Engineer: The target is a cystatin domain-containing protein from Brachionus.

Target sequence: MKIQFLIFLSLAALAYGKSQCVQSESHESEQSENLHVGNQKPLSIEELNLDTIIQTALNATHLYNLQDNSTKNYYKLVCIKSGTSQLVAGVIYRLNVTLQKTECLKSDLFGENLESGDDSGLLSMRSLDNIENCKLSTETQDIVLKVLSTPWKKVFYQLV

Starting binder: NEKFTDFQLQSRAAALLGIAYAMKKQFPGDKEIKKLYKEALEFVEKRAKKNKQFKKALDAFYKTKKNIGEISKKAYLEAKEDLKELFKELKKQ

Computed backbone of the complex, before any changes:
Amino acid sequence: MKIQFLIFLSLAALAYGKSQCVQSESHESEQSENLHVGNQKPLSIEELNLDTIIQTALNATHLYNLQDNSTKNYYKLVCIKSGTSQLVAGVIYRLNVTLQKTECLKSDLFGENLESGDDSGLLSMRSLDNIENCKLSTETQDIVLKVLSTPWKKVFYQLV
Amino acid sequence: NEKFTDFQLQSRAAALLGIAYAMKKQFPGDKEIKKLYKEALEFVEKRAKKNKQFKKALDAFYKTKKNIGEISKKAYLEAKEDLKELFKELKKQ
Repeated sequence: MKIQFLIFLSLAALAYGKSQCVQSESHESEQSENLHVGNQKPLSIEELNLDTIIQTALNATHLYNLQDNSTKNYYKLVCIKSGTSQLVAGVIYRLNVTLQKTECLKSDLFGENLESGDDSGLLSMRSLDNIENCKLSTETQDIVLKVLSTPWKKVFYQLV
Repeated sequence: NEKFTDFQLQSRAAALLGIAYAMKKQFPGDKEIKKLYKEALEFVEKRAKKNKQFKKALDAFYKTKKNIGEISKKAYLEAKEDLKELFKELKKQ
């Protein structure tokens, strides 16, 4: 039945990404200051769960993997903890994320040249499915992804 | 002539609305931007009734609207013509 299929997909998404993420403030003094540094605006918890922000983080994670030469393994996005947006000629996002090491090699997923771009440079649904099927190791890392979004341009995302 | 993917459609519509809104708010004397925002919003609202990607874009815009920050004059001048062209391309979809 179509309803049962949709329920199964929702549970799988929760198991692999969104439900394991603690998107919150610390209980400490981080909330005592004005969080707007210059033109940067904090993203609310509601905004961090928008499809556009999740896709931004997924694509920024992918660009990070392509540029990172320190490991051959692909690191999967597992949490968007917090972030900011800044209007420029586009939008700069600064996303605090948790990545988790997969047992998949970047070369196995994307070939020896690590080519993943189409006309837009966006991560495809096939690539996302392949990454989702990777076995996870226990190693995680917390990083800040700084990404420029220019959706009206041919190159949609750039790490900055 | 070229079709946008679902994500391109959603993201470009949301970006059009969000950035046009910021420009309208910061440069209220620009009648061209005021008209662009009004027409873009009406277009996306109509399409959202039957198209999931436009609906998602509209929802994202309204959820972010009150948190949309300032746009600099430099960014405004650089992006204005790109935004007009984006709207033209979206109407072809």

Analyst: All structures and binding effects here are predictions from computer-modelled interfaces, not measurements.

Engineer: The first candidate is D82I. The binder's D82, in helix 4, rests against the target's W152. Is this variant a poorer binder than the starting design?

Analyst: Yes, it is predicted to be far poorer, and we keep the start. No reliable bound arrangement emerges, so there are no new contacts to read. One possibility is that this spot, near the target's K153, suits an acidic group better than a branched hydrocarbon.

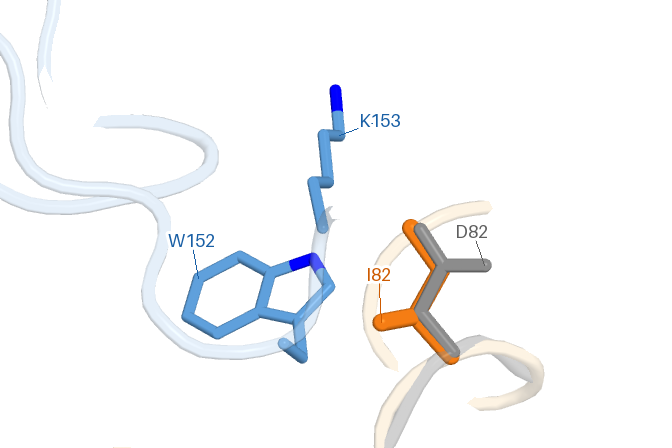
D82I laid onto the earlier design's pose near target W152 and K153, with the old side chain gray, the new one orange and target residues blue. Dashes in these pictures mark polar contacts in a single prediction; the description keeps to bonds found in a majority of the models.

Engineer: Q8 in the binder's helix 1 lies against target F156. Suppose I claim that Q8L binds better. Agree or disagree?

Analyst: Disagree; it's predicted to be about equal, so Q8 stays. Leucine meets the same ring. A greasier side chain apparently adds little to what glutamine already covers.

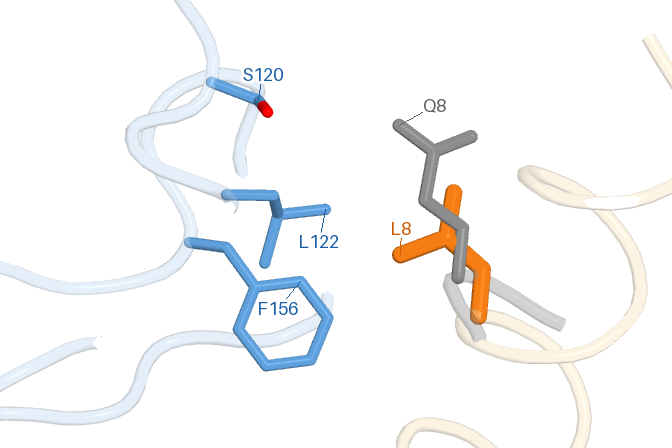
Q8L with target S120, L122 and F156.

Engineer: Binder S11, a turn further along, also contacts target F156. How does S11A affect the thermodynamic favourability of binding?

Analyst: It goes down in the prediction, and the swap is dropped. The complex can't be modelled with confidence. Alanine removes only the hydroxyl, which suggests that group matters, although the starting model shows no hydrogen bond from it to the target.

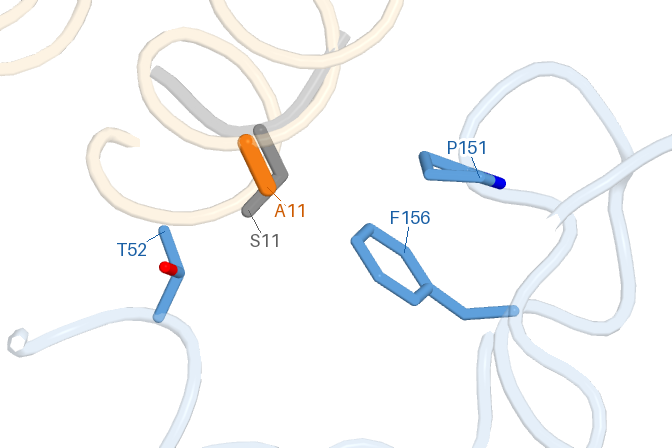
S11A with target T52, P151 and F156.

Engineer: Next is Q10N/D82E/L86F. Binder Q10 in helix 1 grazes target D51 and T52, while D82 and L86 in helix 4 both lean on target W152. Is this a poorer binder than the start?

Analyst: Yes, far poorer by prediction, with no dependable placement on the target. We leave it behind. Phenylalanine might crowd the tryptophan, or the shorter asparagine might fall short of its neighbours, but the three swaps can't be separated.

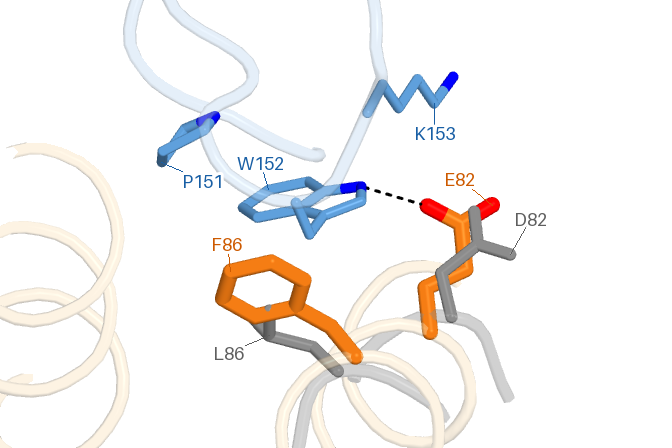
The D82E and L86F swaps with target P151, W152 and K153.

Engineer: Back to the binder's serine beside target F156. My claim is that S11V improves on the start. Do you agree?

Analyst: I disagree; predicted binding is far worse, and the binder's position becomes uncertain. We keep serine. Since alanine and valine both lose ground, I infer that the site favors something small and polar. Valine's branching may add crowding, and it also suits a helix poorly.

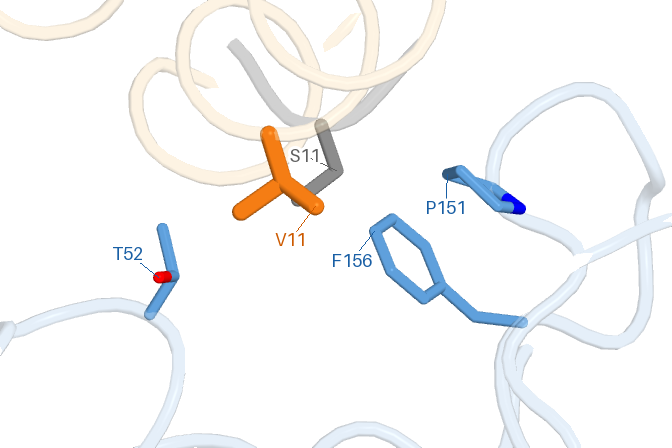
S11V with target T52, P151 and F156.

Engineer: What does Q10M do to the favourability of binding? That binder glutamine only brushes target D51 and T52.

Analyst: The computed favourability drops sharply, so Q10 stays. No convincing complex forms in the model. Such light contacts don't explain so large a loss, though methionine does give up an amide that could hydrogen-bond to those polar neighbours.

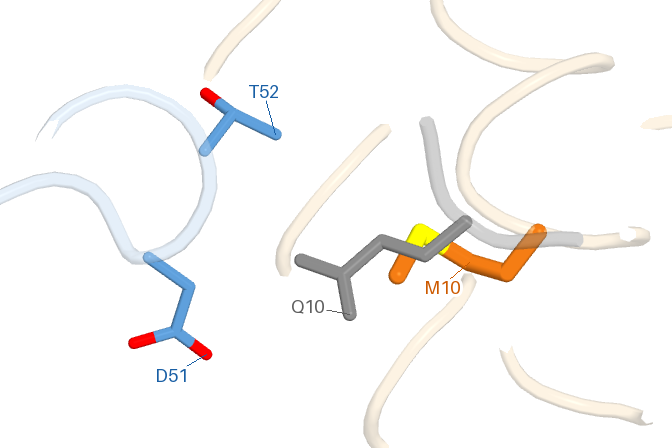
Q10M laid onto the earlier design's pose, with target D51 and T52.

Engineer: In the binder's helix 3, K63 lies against target E46. Is K63L a poorer binder than the start?

Analyst: No, it is predicted to be far better, and it becomes the best design so far. Leucine keeps the contact with target E46 and extends to E47 and L50. It probably fits against L50 and the hydrocarbon stems of the glutamates, where the lysine made no salt bridge in this model. The gain comes even though binder N67 loses its hydrogen bonds to target E47 and the P42 backbone.

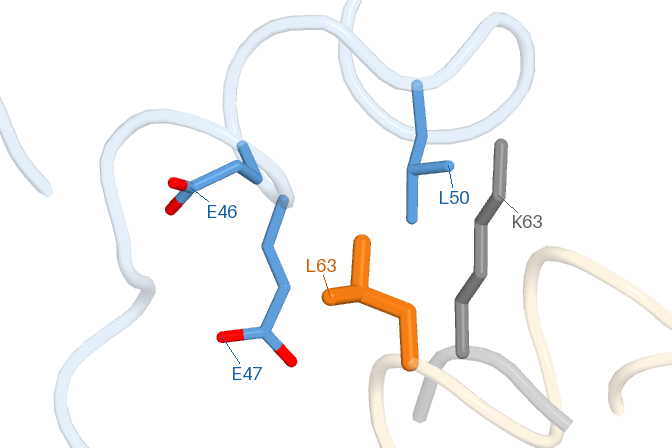
K63L with target E46, E47 and L50.

Engineer: Binder E78, in helix 4, skims target A89. Say I claim that adding E78D improves binding. Agree or disagree?

Analyst: Disagree; the prediction is about equal, and we don't adopt it. Aspartate skims A89 too. Shortening a peripheral side chain while keeping its charge seems to matter little.

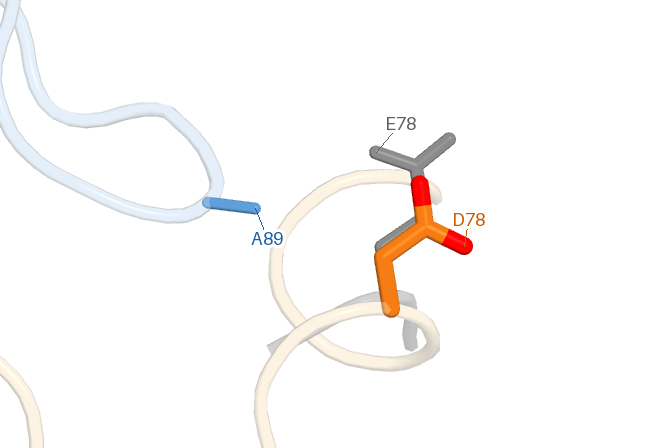
E78D with target A89.

Engineer: How does binding respond to A22G? That alanine, in the binder's helix 1, makes only glancing contact with target L87.

Analyst: It is predicted to become less favourable, so alanine stays. Glycine has the same faint contact, so the interface doesn't explain the loss. Its flexibility may destabilize the helix.

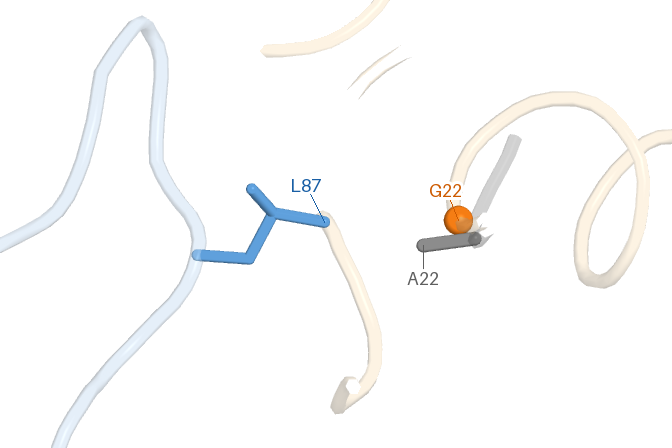
A22G with target L87.

Engineer: Binder A15, also in helix 1, sits against target P151 and W152. Is A15I poorer than the best design so far?

Analyst: No, it is modelled as an equivalent binder, and we keep A15. Isoleucine holds on to P151 but loses W152. Meanwhile binder A79 and L83 pick up W152, and binder R12 reaches target F156. The extra bulk appears to redistribute the packing without a net benefit.

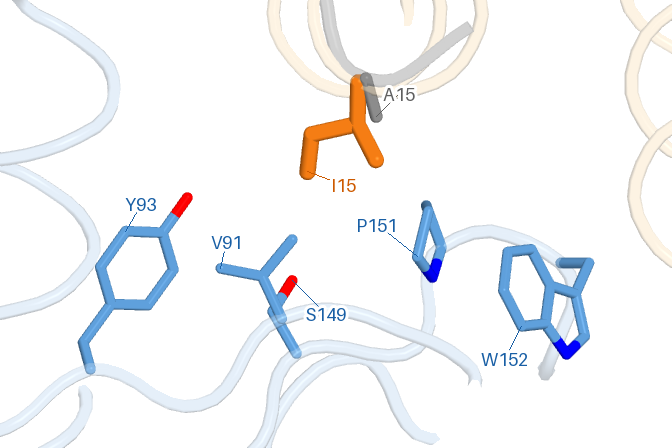
A15I with target V91, Y93, S149, P151 and W152.

Engineer: Now R12A/L63E/T64N. Binder R12 in helix 1 rests on target P151 and hydrogen-bonds to its backbone. In helix 3, L63 covers target E46, E47 and L50, and T64 meets E47. Would you agree that this variant binds better?

Analyst: No, it is expected to bind far worse, and it's set aside. The model finds no trustworthy way to dock it. Alanine can't supply arginine's hydrogen bond, and the new glutamate would face two target glutamates, inviting repulsion. Either could hurt, as could T64N; none is tested alone.

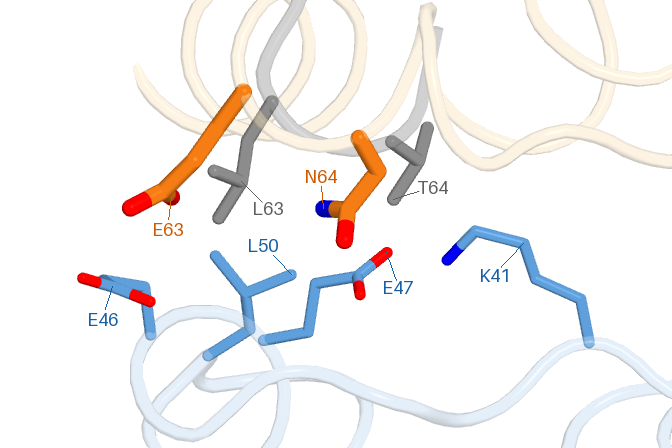
The L63E and T64N swaps laid onto the earlier design's pose, with target K41, E46, E47 and L50.

Engineer: Binder A14 in helix 1 has no consistent contact with the target. How does A14Q affect the favourability of binding?

Analyst: It goes up in the prediction, making K63L plus A14Q the best design so far. Glutamine lies against target T52 and hydrogen-bonds to it. Binder Q10 gives up its packing against T52, while binder N67 regains its bond to the target's P42 backbone. The likely benefit is a polar side chain long enough to reach a partner that alanine couldn't.

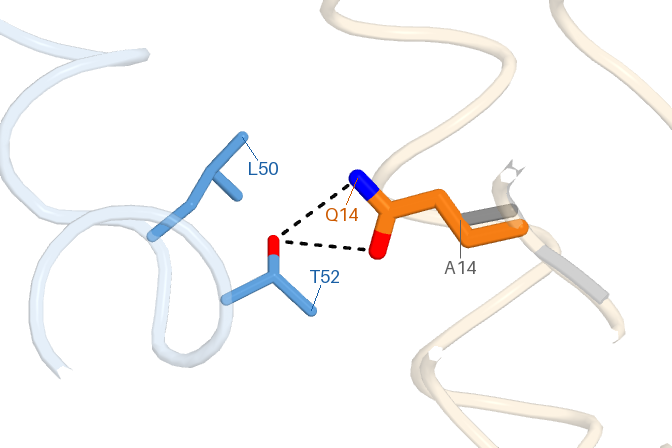
A14Q with target L50 and T52.

Engineer: Consider Q8E/I19H/I68L. In the binder's helix 1, Q8 now just grazes target F156, and I19 contacts target G90 and W152. Binder I68, in a loop, brushes target K41 and L87. Is this variant poorer than the best design so far?

Analyst: No, it is predicted to be better, and all three swaps carry forward. H19 keeps G90 and W152, adds L87, and hydrogen-bonds to the target backbone at V88 and G90. Binder I71 also gains target V88, while E8 and L68 remain marginal. Histidine is a plausible contributor, since its ring can both pack and bond to an exposed loop backbone, but no candidate isolates it.

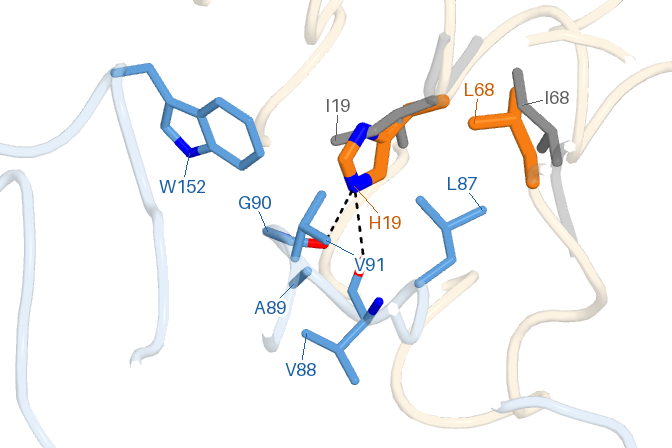
The I19H and I68L swaps with target L87, V88, A89, G90, V91 and W152.

Engineer: Then E8S/R12K/D82E. Binder E8 hardly reaches target F156, R12 contacts target P151 and bonds to its backbone, and D82 now both touches and hydrogen-bonds to target W152. I claim this binds better. Agree or disagree?

Analyst: Disagree; it's computed to be about equal, so we don't take it up. S8 stays peripheral. K12 lies against P151 and W152 but lacks the backbone bond. E82 preserves both interactions with W152 and adds a salt bridge to target K153, and binder F4 gains target L123 and M125. Gains and losses may cancel. Glutamate at 82 is tolerable in this setting, so it need not have caused the loss with Q10N/D82E/L86F.

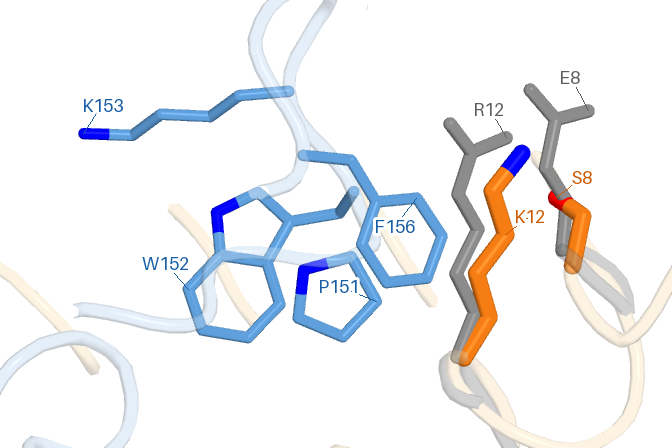
The R12K and E8S swaps with target P151, W152, K153 and F156.

Engineer: What happens to favourability with the reversal L63K? The binder's leucine still spans target E46, E47 and L50.

Analyst: It is essentially unaffected in the prediction, and leucine stays. Lysine loses E47 and L50, but this time it forms a salt bridge with E46 as well as touching it. That may compensate, or the swaps adopted since may make this site less decisive. Leucine's large earlier advantage seems to depend on the rest of the design.

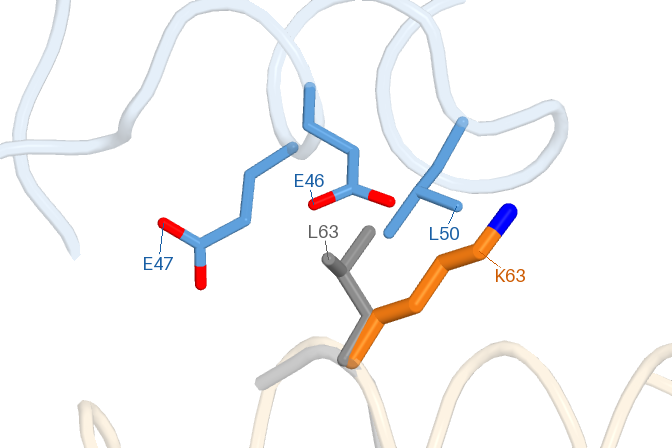
L63K with target E46, E47 and L50.

Engineer: Take F7D/R12Q/Y21R, all in the binder's helix 1. F7 nestles against target T52, Q55 and F156, R12 has its contact and backbone bond with target P151, and Y21 has no persistent target partner. Is this poorer than the best design so far?

Analyst: Yes, predicted binding is far poorer, with no credible bound structure, and it's discarded. Replacing an aromatic ring with a short, charged group probably sacrifices packing. Losing the arginine or disturbing the fold at 21 could also contribute, so no single swap takes the blame.

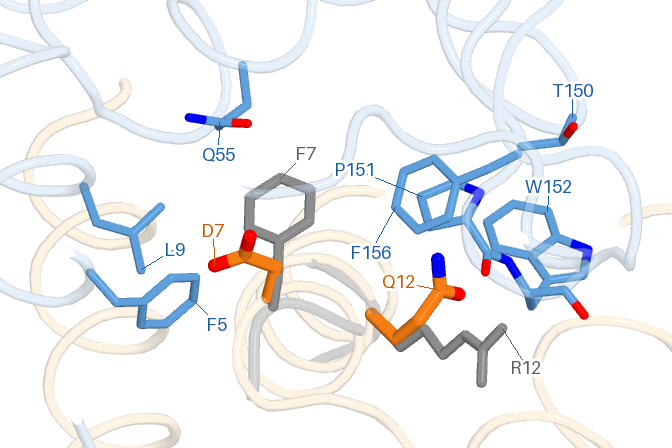
The R12Q and F7D swaps laid onto the earlier design's pose, with target F5, L9, Q55, T150, P151, W152 and F156.

Engineer: Which design comes out best overall?

Analyst: The one carrying Q8E/A14Q/I19H/K63L/I68L. It is predicted to bind far better than the start, and its interface is modelled with confidence.

Final binder: NEKFTDFELQSRAQALLGHAYAMKKQFPGDKEIKKLYKEALEFVEKRAKKNKQFKKALDAFYLTKKNLGEISKKAYLEAKEDLKELFKELKKQ

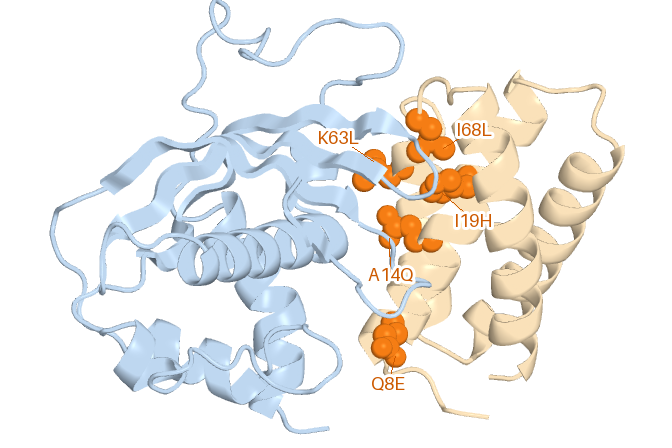
The whole final complex, with the target pale blue, the binder pale orange and side chains that differ from the start as orange spheres.

Engineer: So what does this target want from a binder?

Analyst: The predictions favor covering target P151, W152 and F156 with a mix of packing and polar groups. On the binder, that means aromatic F7, small polar S11, A15, L86, an acid at 82 and a long basic residue at 12, though several of these are never varied alone. The target loop from L87 to G90 takes nonpolar contacts from binder I71, A75 and A79, and backbone hydrogen bonds from H19.

Along the target's acidic stretch, the models favor polar partners: binder Q14 bonds to target T52, Q10 bonds to D51, K56 forms a salt bridge with D51, and N67 bonds to E47 and the P42 backbone. Binder position 63 suits leucine reaching target L50 or, in the final setting, lysine pairing with E46.

The tested swaps at binder positions 8 and 78 make little predicted difference on their own. The predictions argue against nonpolar replacements at binder positions 10, 11 and 82, and against glycine at 22. With less certainty, since the evidence comes from combined swaps, they also discourage acids at 7 or 63 and losing the positive charge at 12.